The binder covers a largely helical surface of the HigA family addiction module antidote protein from Bartonella, where nonpolar side chains lie among charged and polar ones, and it reaches onto nearby loops, including the target's N-terminal stretch. All structures and binding effects described here are inferred by computation, not observed.

The target sequence is: MHNSAHPGEVLKVAFLEEMGLSIQKLADHLHMTRASLSRVINGHASMRTELAIKLELAGFSKAKFWLDMQKNYNLWQTKHFGLTIEQEKNPLSSIYIGWLCLKGELTQEQYDAAQKYLQIRNNYLCAKGFPCAIYDEMPSSSDEKERDKWVQLATEQFSSMQKIVREVQCRYKQYNLHSALQYLVVEDQTLPYLVSSLRFALNALRKYFVRKTKC

The starting design, a helical minibinder of 91 residues, is: SKKYDRKFKKIIKKFDKKAKKLKTSKDVYKLFEKYAKKIVKNIYEYMADLGLSDEDLLEFDATNQSVKNHFPTFMDIFGKYYIMLIQIENQ

Computed backbone of the complex, before any changes:
């Protein structure tokens, strides 16, 4: 079943991938922060009237197109997930793992572990200079020593976290932990058959994150 | 110039004709990806004829009348077929 595309995915395909634009370059052109634009592109924030108008003025579309795509996505989310009006207004319902948490399929602690996984992964992508990363966590200083220390820490955190996932995956071969994290958490795909693997991966990560904070 | 304006029109006409026949939103999205490449290729060819570089892309897209006329039209045609099929598929 094809999921309704978030307007941010359409923007990504048409303008970033085909035109080779970076998120930073597009955000600068639209007079908005990279972080704000990235949240829309990754489907973590709605396409709103202000951005839709900026895209029209930049020559990329009509504002109505973006708003219609967002409405269709919102309707698809409501019908497909069976959300109440109150659950639909909850920010968690904007992404699948948030929806799973609202429906009781993930605990709050599992959801928090997924968000920390994303943050550690994003910090690693920033450390490696990937253009789709959200750089709002990186030091704004041009101090080479401070930046090098931050880059080293981000790389070590990601490596340690990935080691835990590999170890648990090797021990529990009936699950597909790497696919669950990649598709359900990173890519925000609605793949119900991976939810049991996701819960197992997030429990392992939750325990790992608790151990790190006790020392 | 008129050469690239005609090519935008031709690409969009072909997209509209093909998308109209598709029965699934997934196939319309795949066709959109394919034709977005064709539109962007025409933009870069037009820029090259004007002696512009890739660094000029954003200003070219914002100011060139042919791009401003045709790119939104292409996106609207995609949105029409895509949204219609998504809504049918979700009945």

Each candidate is compared with its parent, the best design up to that point. Swaps are always in the binder.

Binder Leu58, on helix 3, rests against target Leu21, Lys25, His29 and Phe60. Binder Tyr82, on helix 4, touches target His2, Ala5 and Met69, hydrogen bonding to His2 and the Ala5 backbone. Would the predictions prefer Leu58Val/Tyr82Arg over the parent for engaging the target?

No, the parent is predicted to bind far better. The candidate has no reliable placement on the target. Valine shortens one nonpolar contact while arginine replaces a ring with a flexible, charged chain, and either could be responsible.

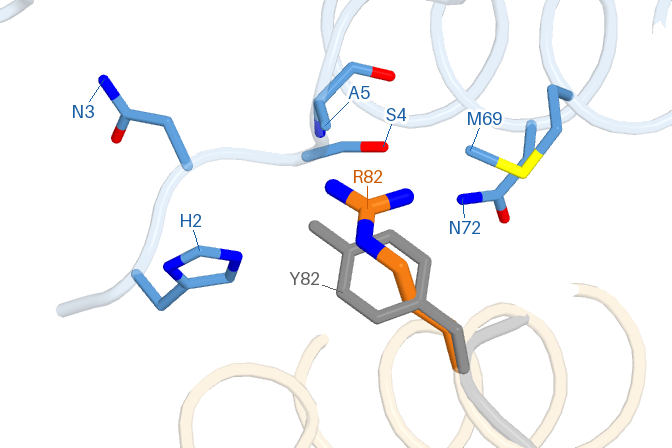
Tyr82Arg is laid onto the parent's pose near target His2, Ala5 and Met69, with the old side chain gray, the new one orange and target residues blue. Dashes in these pictures mark polar contacts in a single prediction; the discussion ignores those that don't recur across predictions.

Binder Lys80, on helix 4, makes no lasting contact with the target. Can you say whether the modelled binder attaches better after Lys80Tyr?

No, it is predicted to attach far less well, and no convincing complex forms. The contacts do not explain this loss.

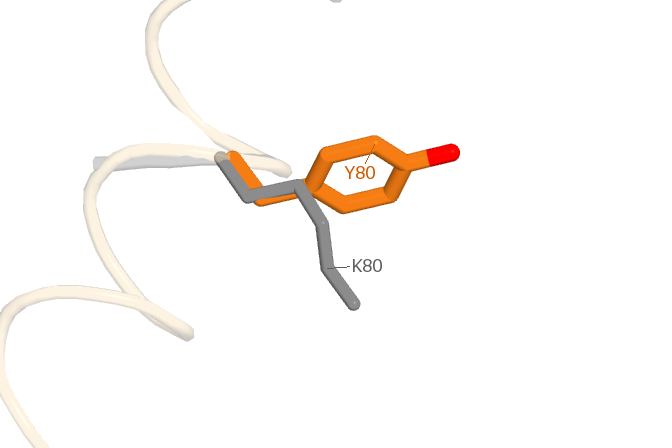
Lys80Tyr is laid onto the parent's pose, with no target residue near enough to draw.

What is the expected outcome of Tyr82Arg alone, which replaces the ring lying against target His2, Ala5 and Met69?

Binding is predicted to be severely impaired, with no dependable pose. This swap is therefore damaging even with binder Leu58 intact. Arginine probably cannot reproduce the way tyrosine combines a flat packing surface with a precisely held hydroxyl.

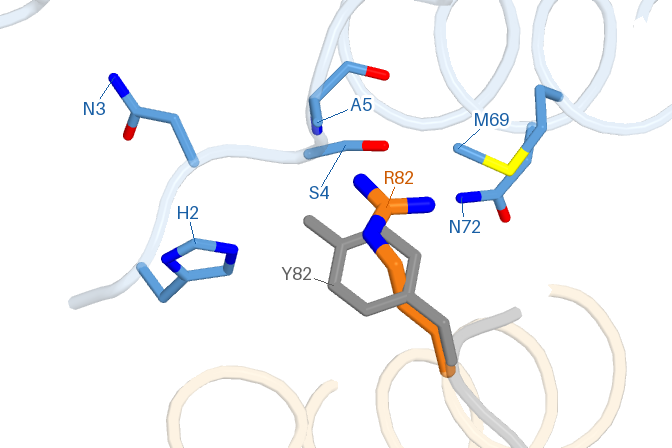
Tyr82Arg appears on the parent's pose beside target His2, Ser4, Ala5 and Met69.

Binder Phe71, on helix 4, lies against target Phe15 and Met19. Would Phe71Arg tighten or loosen the predicted grip?

It loosens the predicted grip greatly, leaving the binder's position uncertain. A likely reason is the cost of burying a charge against these nonpolar side chains.

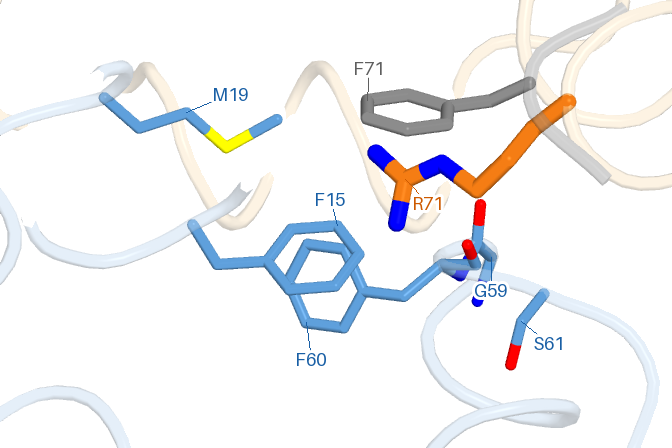
Phe71Arg is set on the parent's pose near target Phe15, Met19 and Phe60.

Binder Val40, on helix 2, touches target Glu18 and Met19. Should Val40Tyr take priority when choosing binders to make?

No, predicted binding falls sharply. No clear pose emerges, perhaps because a space that suits a small, branched side chain cannot hold a tyrosine ring.

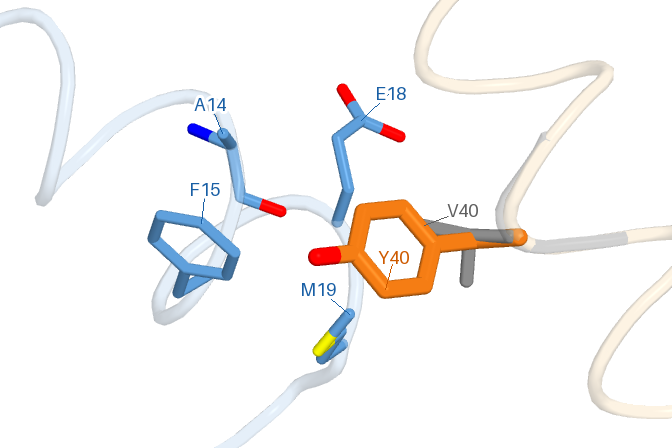
Val40Tyr is laid onto the parent's pose beside target Ala14, Phe15, Glu18 and Met19.

Binder Glu33, on helix 2, only grazes target Val13 and Glu18, while binder Pro72, on helix 4, meets target Ser61. Would the predictions favor Glu33Leu/Pro72Phe over the parent?

Yes, this candidate is predicted to bind better, and it becomes the parent. Leu33 settles against target Val13, and Phe72 spreads across target Glu56, Gly59, Ser61 and Lys62. Binder Phe32, Lys68 and Asn90 gain contacts with target Ala14, Gly59 and His80 respectively, while binder Phe78 loses target Val10. Both swaps plausibly improve packing, and removing proline may steady the helix, but their contributions cannot be separated.

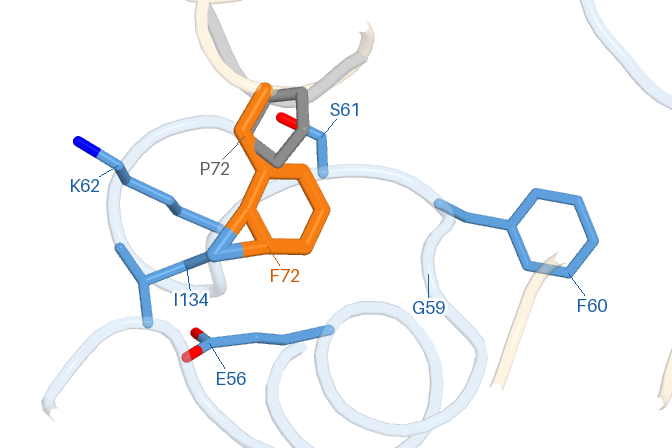
Pro72Phe is shown near target Glu56, Gly59, Ser61 and Lys62, with the earlier binder laid onto the candidate's pose.

Binder Lys68, on helix 4, now touches target Gly59. Binder Tyr82 rests on target Ala5 and Met69 and bonds to the Ala5 backbone. Does the modelled binder attach better after Lys68Leu/Tyr82Trp?

No, it is expected to attach much less well, and it finds no trustworthy pose. Tryptophan may be too bulky for the tyrosine's site, or leucine may suit the target loop poorly.

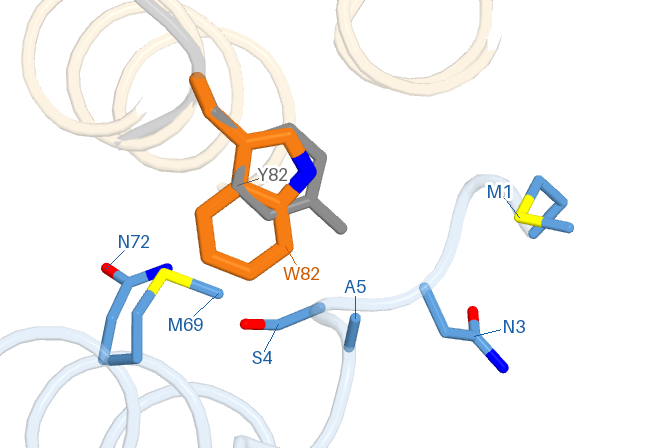
Tyr82Trp is placed on the parent's pose near target Ser4, Ala5 and Met69.

What outcome is expected from Lys68Arg/Tyr82Phe, which alters the same contacts with target Gly59, Ala5 and Met69?

Binding is predicted to be impaired relative to the parent. Arg68 keeps the Gly59 contact and hydrogen bonds to the backbone of target Glu56 and Leu57. Phe82 still touches Ala5 and Met69 but has no hydroxyl for the Ala5 bond. Elsewhere, binder Gln87 gains a bond to target Asn72, while binder Lys26, Ile83 and Asn90 lose contacts with target His2, Asn72 and His80 respectively. The missing hydroxyl is a plausible cause, though the paired swaps leave that unproven.

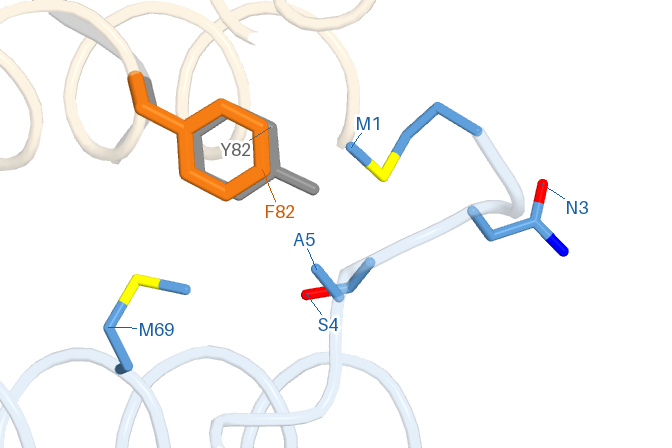
Tyr82Phe is shown beside target Ser4, Ala5 and Met69.

Binder Phe72 covers target Glu56, Gly59, Ser61 and Lys62. Would Phe72Leu tighten or loosen the computed grip?

It loosens the computed grip drastically, and the binder cannot be placed with confidence. A flat ring may lie along this loop better than a branched side chain does. Size alone is an incomplete explanation, since the starting design has a defined pose with proline here.

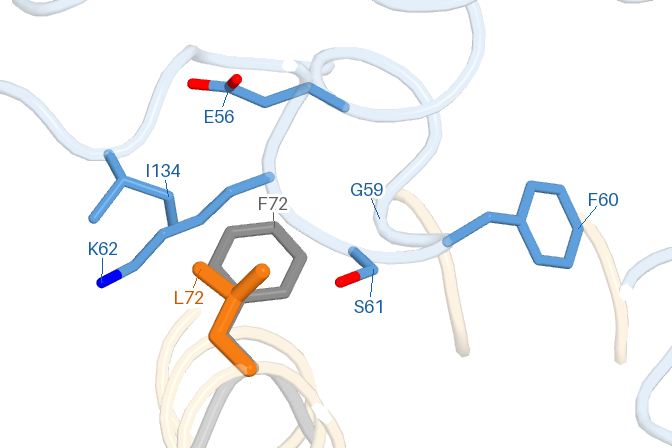
Phe72Leu is laid onto the parent's pose near target Glu56, Gly59, Ser61 and Lys62.

Binder Ile86 touches target Ser4, one helical turn beyond the place where binder Tyr82 meets target Ala5 and Met69. Does Tyr82Leu/Ile86Thr deserve priority?

No, predicted binding falls. Leu82 keeps Met69 but loses both its packing and its hydrogen bond at Ala5, and Thr86 shifts to target Asn72. Binder Ile83 also loses target Met69, and binder Asn90 its bond to target His80. Giving up the Ala5 bond may again matter, although threonine could share the blame.

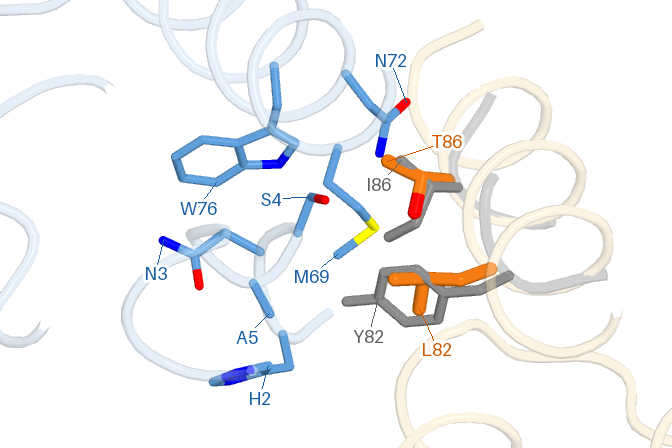
Tyr82Leu/Ile86Thr is shown with target Ser4, Ala5, Met69 and Asn72.

Binder Phe32, on helix 2, sits against target Val10 and Ala14. Binder Asn90, at the end of helix 4, hydrogen bonds to target His80 and, through its backbone, to target Lys79. Would the predictions prefer Phe32Tyr/Asn90Trp over the parent?

No, the parent is predicted to bind far better, and the candidate lacks a credible pose. The added hydroxyl may be unwelcome on a nonpolar patch, or tryptophan may crowd a polar contact.

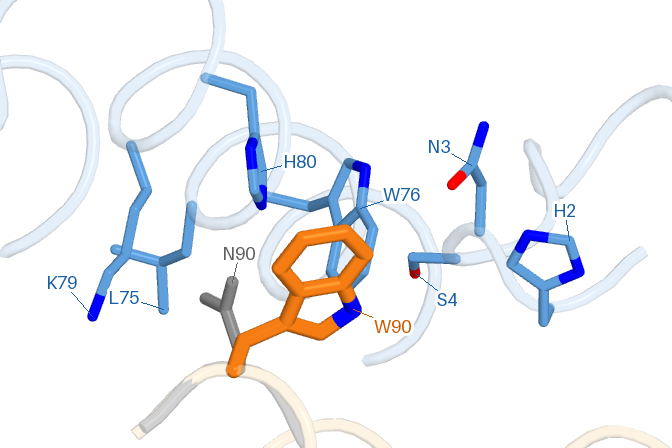
Asn90Trp is set on the parent's pose near target Trp76, Lys79 and His80.

Can you say whether the modelled binder attaches better after Phe71Ile, which replaces the ring contacting target Phe15 and Met19?

Yes, it is predicted to attach far better, and this candidate becomes the parent. Ile71 keeps Phe15 and gives up Met19, while binder Ala36 gains contact with target Ala14. A smaller side chain that remains nonpolar may let helix 2 seat more closely, though the contacts alone hardly explain so large a gain.

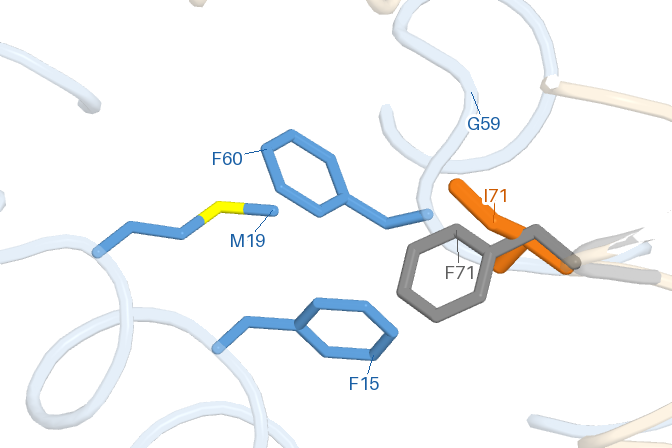
Phe71Ile is shown with target Phe15, Met19, Gly59 and Phe60.

Binder Val40 meets target Glu18 and Met19, and binder Met75, on helix 4, nestles among target Phe15, Ser61 and Phe65. What is the expected outcome of Val40Ile/Met75Leu?

Binding is expected to be greatly impaired, with no reliable pose. Both swaps preserve nonpolar character, so shape is the likelier problem: isoleucine adds bulk, and leucine branches where methionine is slender and flexible. Either could spoil the fit.

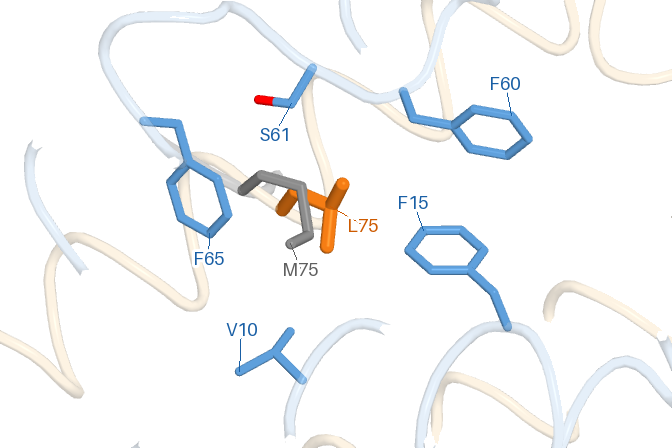
Met75Leu is shown near target Phe15, Ser61 and Phe65.

Binder Ile86 rests against target Ser4. Would Ile86Gln tighten or loosen the modelled grip?

It tightens the modelled grip, and the swap is carried into the new parent. Gln86 hydrogen bonds to target Ser4 and Asn72 and lies against Ser4 and Trp76. Binder Glu89 and Asn90 also gain contact with target Trp76, and binder Phe78 with target Met69. The amide probably suits this polar site because it can bridge the target's N-terminal loop and a neighboring helix with bonds that isoleucine cannot make.

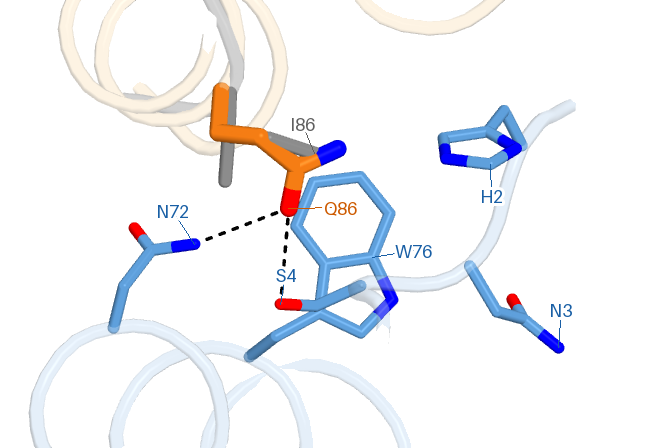
Ile86Gln is shown near target Ser4, Asn72 and Trp76, with the earlier binder laid onto the candidate's pose.

Binder Phe78, on helix 4, presses against target Phe65 and Met69. Should Phe78Leu be a priority to make?

No, computed binding drops steeply, and the pose becomes uncertain. Leucine presumably lacks the reach and flat face needed against these aromatic and sulfur-containing neighbors.

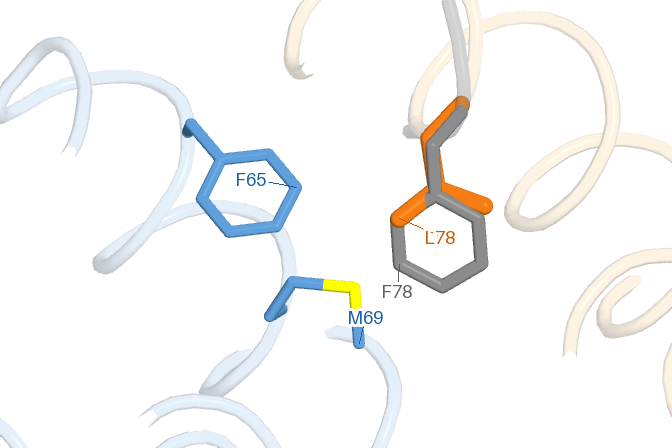
Phe78Leu is laid onto the parent's pose beside target Phe65 and Met69.

Binder Ile71 touches target Phe15. Would the predictions favor Ile71Gln over the parent?

No, the parent is predicted to bind far better, and the candidate has no well-defined placement. Like arginine, glutamine probably brings polar atoms into a site that offers little in return for their lost water.

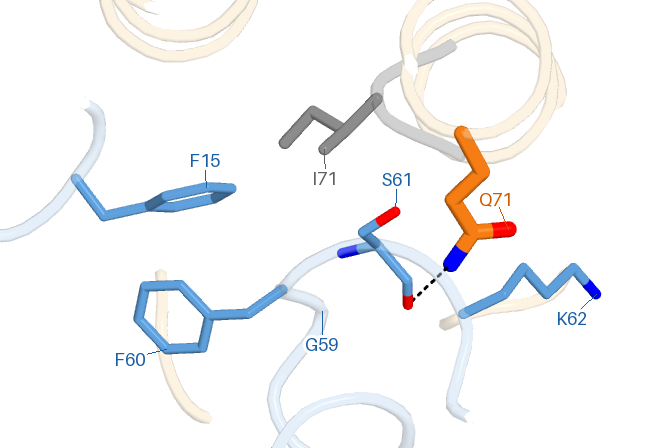
Ile71Gln is placed on the parent's pose near target Phe15, Gly59 and Phe60.

The best design overall carries Glu33Leu/Phe71Ile/Pro72Phe/Ile86Gln. It is predicted to bind far better than the start, with a confidently modelled interface.

Its sequence is: SKKYDRKFKKIIKKFDKKAKKLKTSKDVYKLFLKYAKKIVKNIYEYMADLGLSDEDLLEFDATNQSVKNHIFTFMDIFGKYYIMLQQIENQ

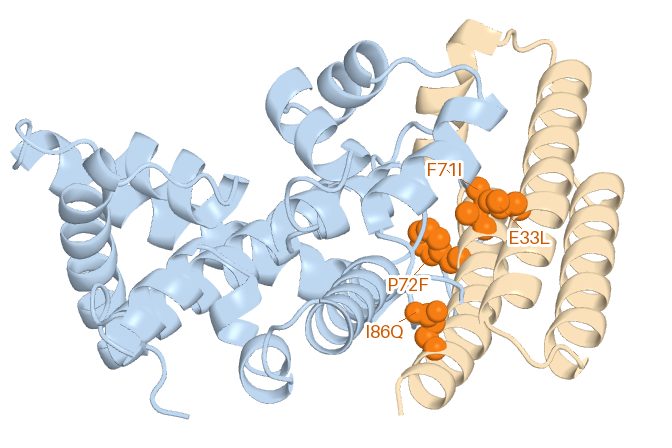
The whole final complex shows the target in pale blue and the binder in pale orange, with side chains that differ from the start as orange spheres.

The predictions favor a closely fitted nonpolar center on binder helix 4. Position 71, facing target Phe15, does best with isoleucine, accepts phenylalanine, and fares badly with arginine or glutamine. Phenylalanine is strongly preferred to leucine at 72, over the target loop around Gly59 and Ser61, and at 78, against target Phe65 and Met69. Binder Met75 and, on helix 2, Phe32, Leu33 and Val40 extend this packing, as does Leu58 on helix 3, although several of these are tested only in pairs.

Toward the end of helix 4, the predictions favor side chains that both pack and hydrogen bond: binder Tyr82 reaching target His2 and the Ala5 backbone, and binder Gln86 linking target Ser4 and Asn72. They argue against arginine at 82 and tyrosine at 40 or 80, and no candidate that replaces Tyr82 matches its parent. The modelled target thus rewards polar groups where they have partners, and nonpolar side chains chosen for their shape at the center.